Designing a minibinder against a DUF1857 family protein

A phenylalanine sits on a strand of the target, a DUF1857 family protein from Aquabacterium sp., with charged side chains on either side and a helix nearby. Our binder has 94 residues and four helices. All structures here are models, so every effect on binding is a prediction, not a measurement.

Target sequence: MSSRDQRLVPLSVDEICVLAEGLDQTMGWVELMGAKCSHPRLRPPVAGAAGCYPGPAMRYEHLIEINSQGFSAIPPFTREELWRGLLVRVYEPESFPVGPDDSEWKEESPGRLNRIVRFGRLEIHDSVTLEPMQRIVFDAQAREDMAAMRLTITLEEPAPGAMVLRFVYENDTAISAAEAPYEDLRHGAWLENDRDMVRTLRAWRDQGRLGAHGTH

Starting binder: MDRIEEIIKKLEEILDYIEDHGNPDEAFEPLHEVWEIFVEPGDDDDDDPEIPDVIVKITLLLKEADEDTELAVILLLKLLISELRRRRRRRRRR

A model of the two together, with the target as the first chain:
């Protein structure tokens, strides 16, 4: 059991109820906090059907566009540059501003390694499988209060000149209806972290850090 | 002290507390103070509409006592700090 059970002064029951109702129904909590709560990122979920909780397995998927077919002010990535950037998330994830504070890894076999990544006192232990230029699979072990989790990052070219990264987060842990609003918040954090990774990779490419000299 | 620099320091302190203690009670007041900077009456012309929303998400997650939500809090705090550092760098180039 984590020592975090000693949270002594949570928000009042009334404040918690307001927050929970906002997550369940609309952006009500955010609207109560002020005008800035009208931002699109806090749009309410679709009432009714969207309120149905998914089955026992969790799966969250999102896409990030890397190269577009049309005009873009952002210089396109080569597949090799993008792959080298993704390898930094594998071998030196602490190089990202929103990455862990520390990491270590040990090769288990060709294309497979075990890692420990640390966010302060939190440790994530995972097994990473590499499919060069195509896919990376991170299999995090269940530990203490953390559920097991698989993240799959796939590099896709859906059309000539287009390139996307697909992120799939999944686990087999049952999620109760009471936990569903917190799960949505966690998914949002993962999405924003993955977006910041891509932004960082673009900056590194612009600095010449993703060249042919291997992994950072 | 530069306003952006002061906010970054508050967020770094909050991050340190959470990373050291998991879910410290002392994070709520500083988070609320940062949120107020961006939603004060008459401050509707702030540059980043997403910062107050992220602070709300962090506050909601802090009410949950498990390590999956603690990780999400840490990621969002690092995101805010990273974004504010980018804004500080952009301002300094002027």
């Amino acid at each position: 059991m984590s020592s975090r059970d000693q949270r002594l002064v949570p928000l009042s029951v009334d404040e918690i109820c307001v927050l929970a109702e906002g997550l369940d129904q609309t952006m009500g909590w955010v609207e109560l906090m002020g005008a800035k709560c009208s931002h699109p990122r806090l749009r309410p979920p679709v009432a009714g059907a969207a309120g149905c909780y998914p089955g026992p397995a969790m799966r969250y998927e999102h896409l990030i566009e890397i190269n577009s077919q049309g005009f873009s002010a952002i210089p396109p990535f080569t597949r090799e540059e993008l792959w080298r950037g993704l390898l930094v998330r594998v071998y030196e994830p602490e190089s990202f501003p929103v990455g862990p504070d520390d990491s270590e890894w040990k090769e288990e076999s060709p294309g497979r390694l075990n890692r420990i990544v640390r966010f302060g006192r939190l440790e994530i232990h995972d097994s990473v499988t590499l499919e060069p230029m195509q896919r990376i699979v991170f299999d995090a072990q269940a530990r203490e209060d953390m559920a097991a989790m698989r993240l799959t990052i796939t590099l896709e070219e859906p059309a000539p000149g287009a390139m996307v990264l697909r992120f799939v987060y999944e686990n087999d842990t049952a999620i109760s209806a009471a936990e569903a609003p917190y799960e949505d918040l966690r998914h949002g954090a993962w999405l924003e972290n993955d977006r910041d990774m891509v932004r960082t990779l673009r900056a590194w490419r612009d600095q010449g850090r993703l060249g042919a000299h291997g992994t950072h | 002290m530069d306003r952006i620099e002061e906010i970054i320091k508050k967020l770094e302190e909050i991050l340190d507390y959470i990373e050291d203690h998991g879910n410290p009670d002392e994070a709520f007041e500083p988070l609320h103070e940062v949120w107020e900077i961006f939603v004060e009456p008459g401050d509707d012309d702030d540059d980043d509409p997403e910062i107050p929303d992220v602070i709300v998400k962090i506050t909601l997650l802090l009410k949950e006592a498990d390590e999956d939500t603690e990780l999400a809090v840490i990621l969002l705090l690092k995101l805010l700090i990273s974004e504010l550092r980018r804004r500080r760098r952009r301002r300094r180039r002027r």

At the start, binder helix 4 lies against that phenylalanine, Phe119, and along the target helix running through Arg186 and Asp196. Each design makes swaps in the parent, the best binder so far. Swapped residues always belong to the binder, and the partners they touch belong to the target.

1. K78V/R86K changes two basic residues of helix 4. Lys78 pairs with target Asp101, packs on Val98 and hydrogen-bonds to the Gly99 backbone, while Arg86 pairs with Asp196. The calculation strongly disfavors the design and finds no reliable binding position. Valine cannot make lysine's polar contacts, a plausible cause, though the Arg86 swap may contribute.

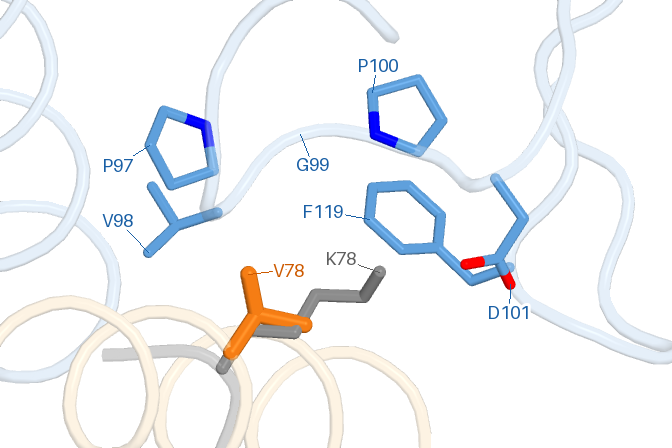
K78V overlaid on the parent's pose near target Val98, Gly99 and Asp101, with the old side chain gray, the new one orange and target residues blue. Throughout, dashed lines are the polar contacts of just the one model drawn; the discussion ignores those that don't recur across predictions.

2. In N23Q/D53V, loop residue Asn23 has no lasting partner, and Asp53 in helix 3 only grazes target Val30, Lys36 and Cys37. The modelled interface is about as good as before. The binder shifts and Val53 meets target Leu11, apparently too peripheral a contact to matter.

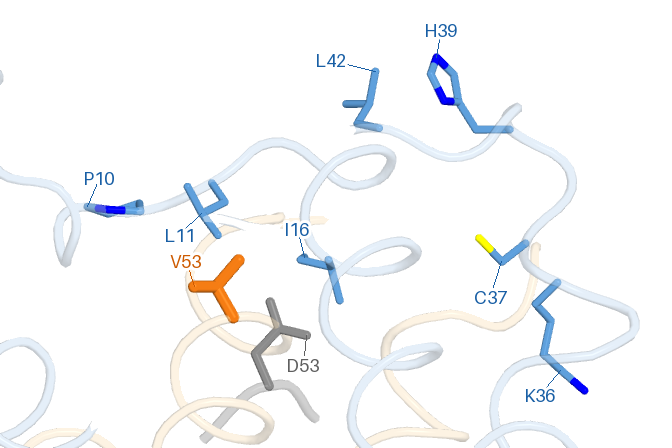
D53V with target Leu11, Lys36 and Cys37.

3. E67D/S82R alters two well-separated sites on helix 4. Glu67 lies against target Leu122, Asp145 and Met146, and Ser82 hardly reaches Pro97, Val98 and Asp196. The pair is predicted to stabilize the complex and becomes the parent. In a shifted pose, Asp67 gains a salt bridge to Arg121 and a backbone hydrogen bond with Asp145. Arg82 packs on Pro97, pairs with Asp196 and hydrogen-bonds to Thr200. Better charge pairing may explain the gain, although binder Glu83 loses its bridge to target Arg199, and neither swap is tested alone.

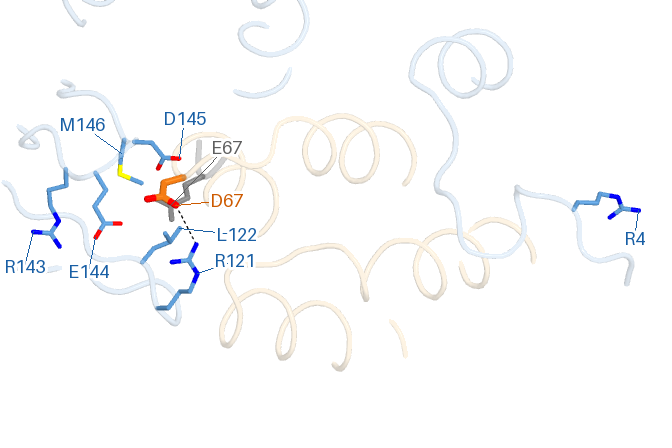
E67D among target Arg121, Leu122, Asp145 and Met146.

4. H32K/L76F replaces a helix 2 histidine that brushes target Leu11 and a helix 4 leucine resting on Ala189. The calculation has no clear preference. Lys32 finds no steady partner, while Phe76 covers both Gly188 and Ala189. These small target residues seem to leave room for a ring without rewarding it.

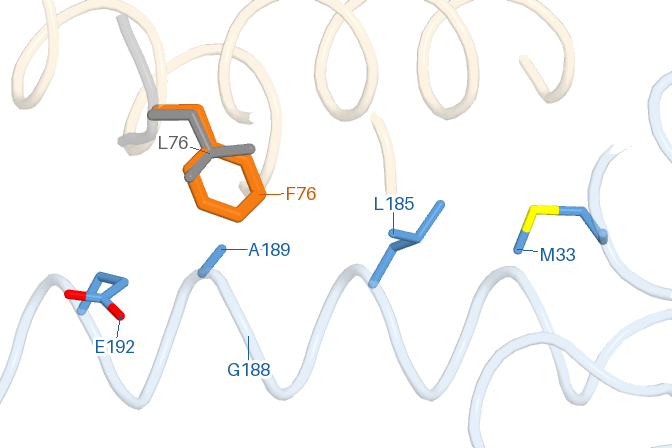
L76F beside target Gly188 and Ala189.

5. L61F/I74V enlarges Leu61, which sits in helix 3 against target Leu185, and trims Ile74, which touches Phe119 from helix 4. The modelled interface deteriorates sharply. Both contacts survive and Phe61 also reaches Arg186, but the binder moves, parting its Trp35 from target Leu19 and its Leu60 from Ile16. The altered shapes may seat the helices less well, though the contacts do not single out either swap.

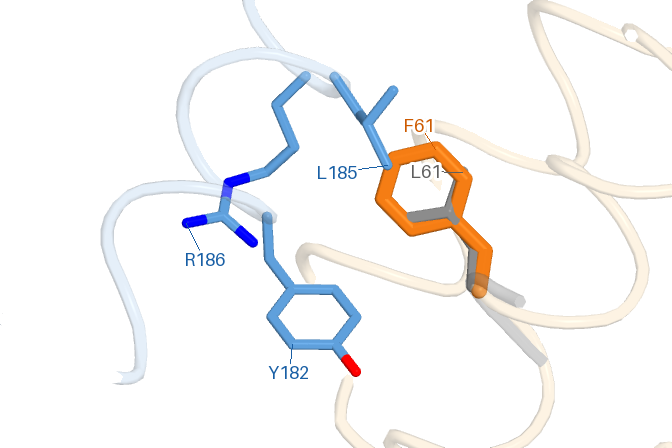
L61F near target Tyr182, Leu185 and Arg186, with the parent overlaid on the new pose.

6. L76I/L79G acts on the leucines facing the target helix: Leu76 touches Ala189, and Leu79 lies among Val98, Glu192, Asn193 and Asp196. These swaps are predicted to destabilize the complex. Ile76 still meets Ala189, but Gly79 keeps only a faint contact with Val98. Glycine removes packing and tends to loosen helices, making it the likelier cause.

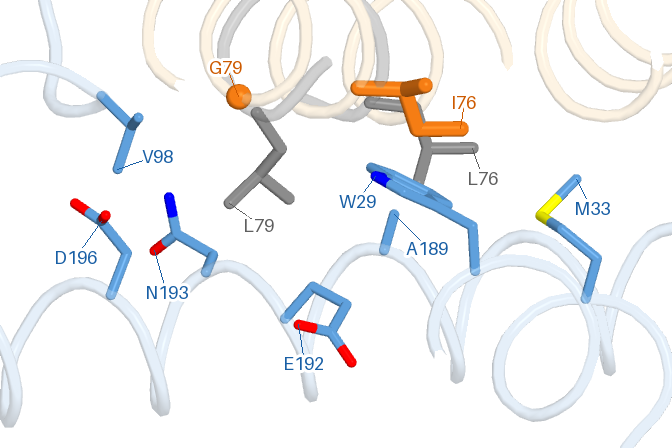
L79G and L76I with target Val98, Ala189, Glu192, Asn193 and Asp196.

7. G22A/D68G changes a loop glycine at the fringe of target Arg121, along with Asp68, which packs on Met146 and hydrogen-bonds to the Ala147 backbone. Predicted binding is essentially unchanged. Ala22 stays marginal, and Gly68 forms a backbone hydrogen bond with Asp145, while binder Asp67 loses its bridge to Arg121. The start of helix 4 appears able to trade one polar arrangement for another.

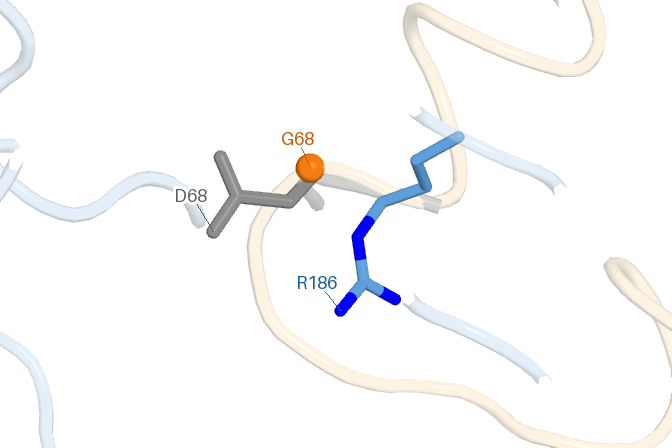
D68G near target Arg186, with the parent overlaid on the new pose.

8. F28Y/L75Q adds polarity to Phe28, which touches target Pro10 from helix 2, and to Leu75, which packs on Phe119 and Asn193. This design is heavily disfavored by the calculation. The binder shifts, and neither new residue holds a contact. Design 4 loses the Pro10 contact at no evident cost, so suspicion falls on Gln75, whose amide is a poor match for a nonpolar ring.

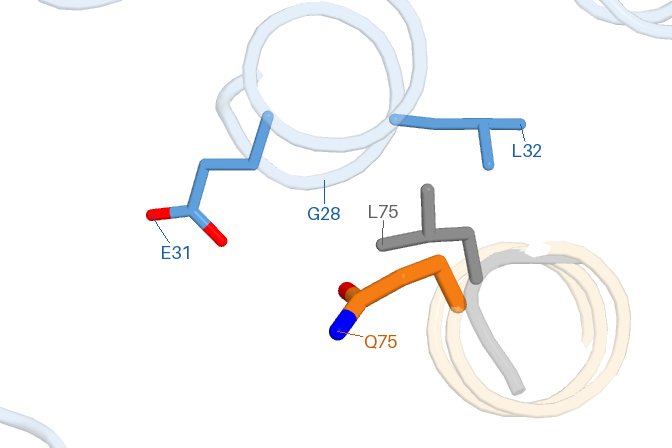
L75Q near target Gly28, Glu31 and Leu32, with the parent overlaid on the new pose.

9. L71M/R82W replaces Leu71, another partner of target Phe119, and Arg82, with its links to Asp196 and Thr200. The modelled interface deteriorates severely, leaving no dependable pose. Tryptophan is bulky and cannot form a salt bridge, and flexible methionine may fit the ring less snugly than leucine. Either could be responsible.

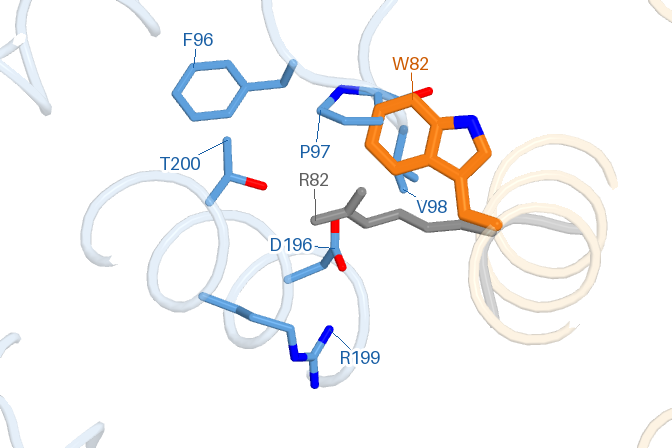
R82W overlaid on the parent's pose near target Pro97, Asp196, Arg199 and Thr200.

10. F28P/L71K returns to Phe28, on target Pro10, and Leu71, on Phe119. The swaps are predicted to destabilize the complex greatly, and the binder cannot be placed with confidence. Proline can disrupt helix 2, while lysine brings a charge to a hydrophobic patch. Both replacements of Leu71 accompany large losses, suggesting a need for leucine's shape, but neither is tested alone.

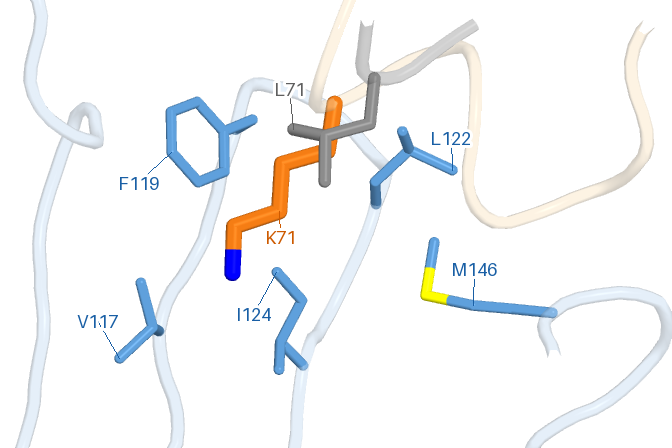
L71K overlaid on the parent's pose near target Phe119, Leu122 and Ile124.

11. D68L/I74M swaps Asp68, the partner of target Met146 and Ala147, and Ile74, beside Phe119. The calculation disfavors the result. Leu68 packs on Met146 and Met149 without the hydrogen bond, and Met74 reaches Leu122 as well as Phe119. Yet the binder shifts, and its helix 2 loses contact with target Pro10 and Leu19. Since design 7 tolerates losing Asp68, the likelier problem is leucine's bulk or the loss of Ile74.

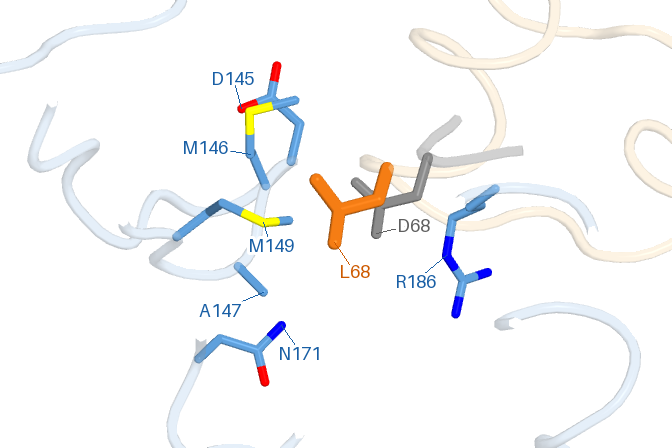
D68L with target Met146, Ala147 and Met149.

12. D66T/T69N flanks the start of helix 4, where Asp66 just reaches target Asp145 and Thr69 hydrogen-bonds to Arg186. The modelled interface improves, and this design becomes the parent. Thr66 remains marginal and Asn69 keeps the hydrogen bond, so the contacts do not explain the gain. Removing a negative charge near Asp145 is one possible reason.

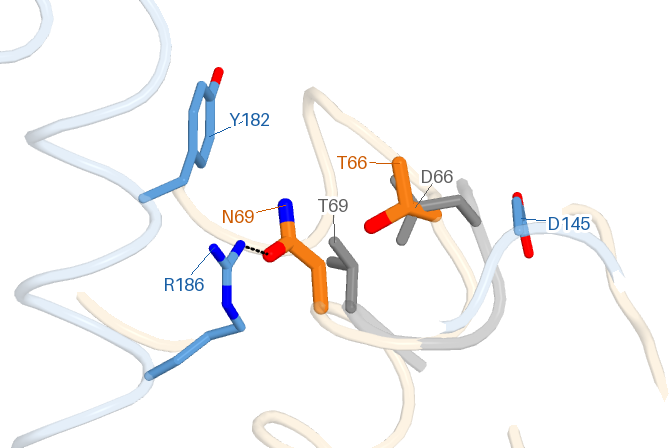
T69N and D66T with target Asp145, Tyr182 and Arg186.

13. V56N/E64R changes Val56, which in this parent packs from helix 3 on target Leu23 and Trp29, and loop residue Glu64, which rests on Tyr182. The calculation rates the design level with its parent. Asn56 loses the packing, while Arg64 keeps Tyr182 and adds a salt bridge to Glu179. The effects may cancel, or both may be small.

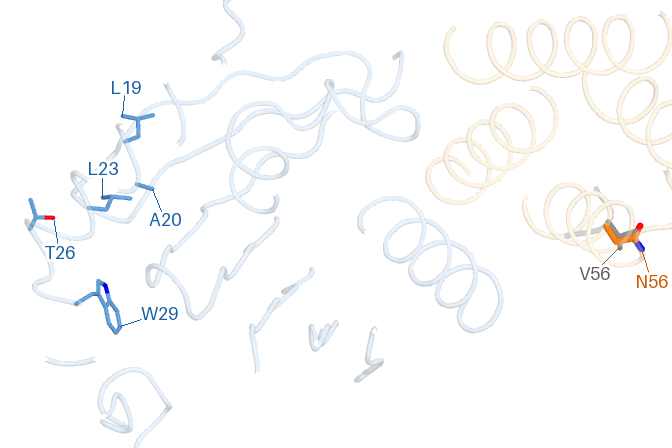
V56N near target Leu23 and Trp29.

14. H32K/L76F is now applied to the current parent, where His32 packs on target Leu11 and Leu76 on Ala189. Predicted stability hardly moves. As the pose adjusts, Lys32 reaches Trp29 and Phe76 again spans Gly188 and Ala189. Seeing this in two backgrounds supports the idea that these positions are permissive.

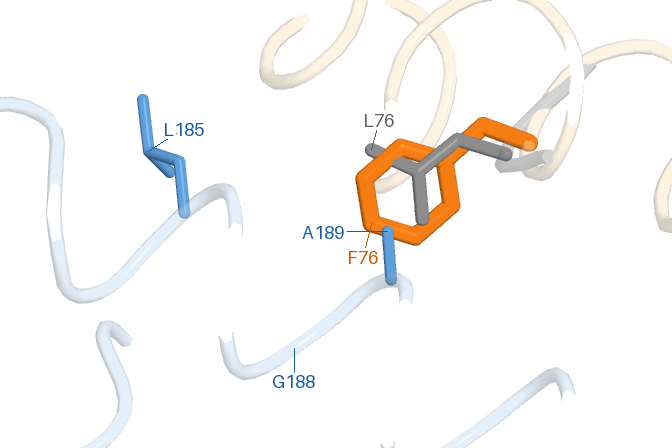
L76F with target Leu185, Gly188 and Ala189.

15. W35I/D53L replaces Trp35, which lies on target Leu19 and Leu23 from helix 2, and Asp53, which skims Leu23 and Thr26. The design is neither favored nor disfavored by the calculation. Ile35 has no stable partner, and Leu53 packs on Ala20. Either the new contact compensates or the tryptophan contributes little.

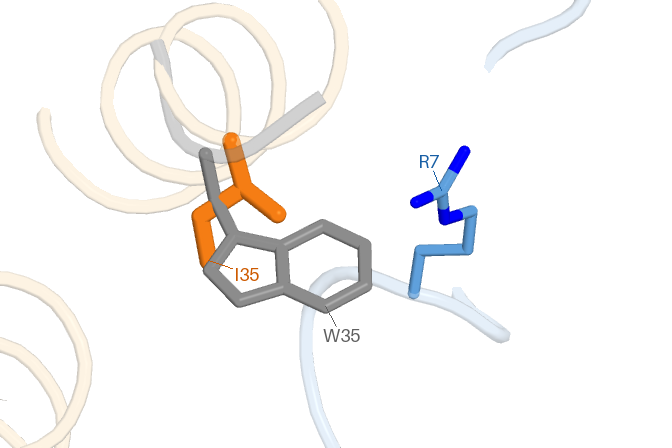
W35I near target Arg7, with the parent overlaid on the new pose.

16. E29F/E36R removes two acids from helix 2. Glu29 touches target Leu8 and Val9, and Glu36 has no regular partner. The modelled interface holds steady overall. The pose shifts and neither replacement engages the target, which suggests that this edge of the binder carries little load.

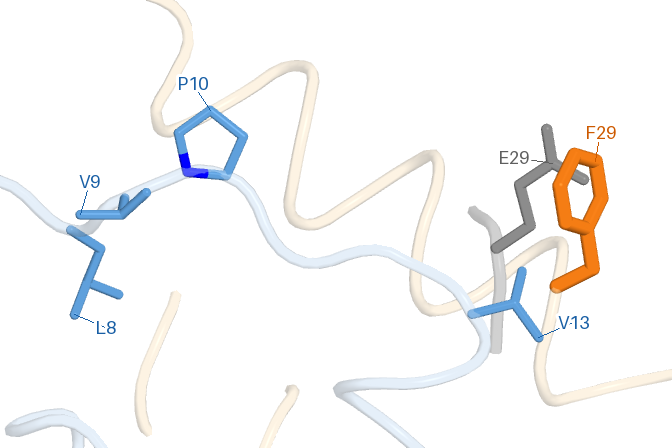
E29F near target Leu8, Val9 and Pro10.

17. E19K/D67N changes two acids that sit near like charges. Glu19 in helix 1 is close to target Asp101 and bonds to Arg121 backbone to backbone, while Asp67 pairs with Arg121 but neighbors Glu144 and Asp145. No clear change in stability is predicted. Lys19 forms a salt bridge with Asp101 and keeps the backbone bond, and Asn67 hydrogen-bonds to Arg121. Trading one salt bridge for another may leave little net benefit, even with less repulsion.

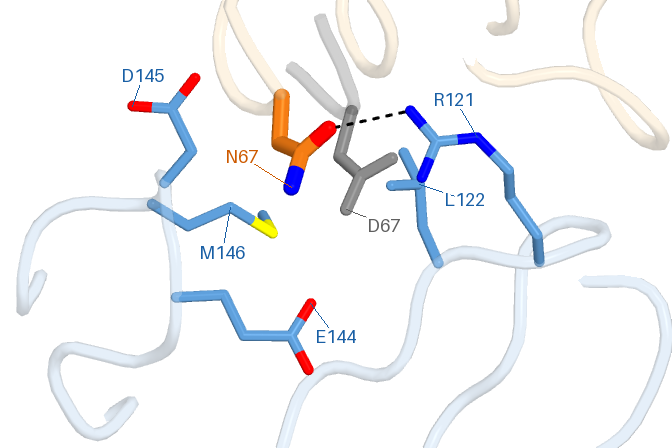
D67N with target Arg121, Glu144 and Asp145.

18. D48I/E64R combines a swap at Asp48, a loop residue with no steady partner, with one at Glu64, on target Tyr182. The calculation finds little to choose between design and parent. Ile48 makes no lasting contact, and Arg64 again pairs with Glu179. As in design 13, the bridge brings no evident gain, perhaps because water competes for charges at the rim.

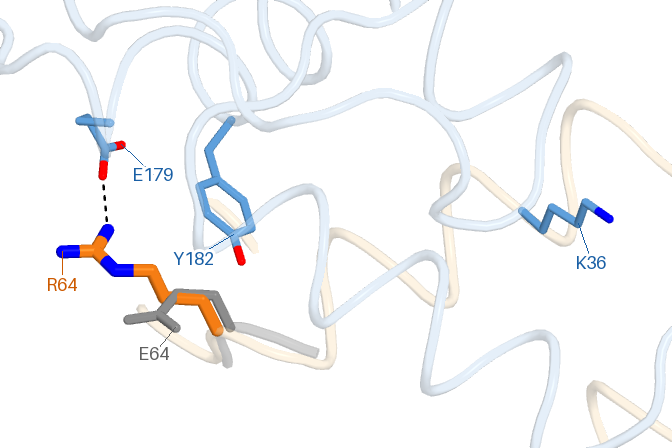
E64R with target Glu179 and Tyr182.

The best binder overall is design 12, which carries D66T/E67D/T69N/S82R. It is favored over the start by the calculation, and its interface is modelled with confidence.

Final binder: MDRIEEIIKKLEEILDYIEDHGNPDEAFEPLHEVWEIFVEPGDDDDDDPEIPDVIVKITLLLKEATDDNELAVILLLKLLIRELRRRRRRRRRR

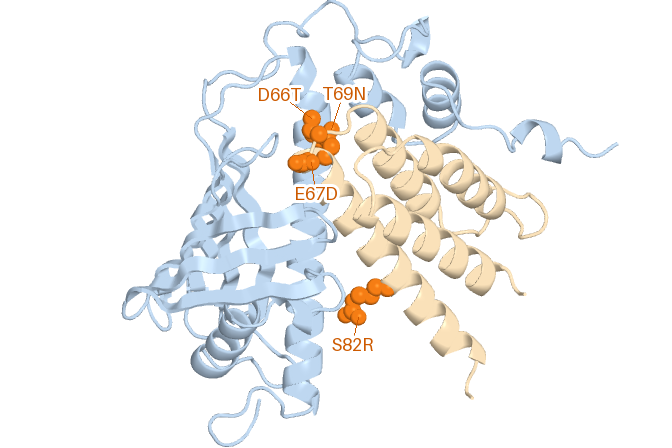
The whole final complex, with the target pale blue, the binder pale orange and side chains that differ from the start as orange spheres.

What does this target want? With the caution that every swap comes paired with another, the predictions favor a hydrophobic stripe on binder helix 4: Leu71, Ile74 and Leu75 against target Phe119, and Leu79 between Val98 and the target helix. From helix 3, binder Leu61 adds packing on target Leu185.

Around this core, the predictions favor polar partners. Binder Lys78 and Arg82 meet target Asp101 and Asp196, and binder Glu70 meets target Arg121. Near the start of helix 4, short polar residues suit the model: Thr66, Asp or Asn at 67, and Asn69 facing target Arg186. Binder position 76 accepts leucine or phenylalanine, while the swaps tried at 29, 32, 35, 53, 56 and 64 bring no net gain.

The predictions argue against putting polar groups or glycine in the hydrophobic stripe, resizing its side chains or Leu61, and replacing the basic residues at 78 and 82 with hydrophobic ones. An added contact is not enough to improve predicted binding, especially when the binder loses others as it shifts.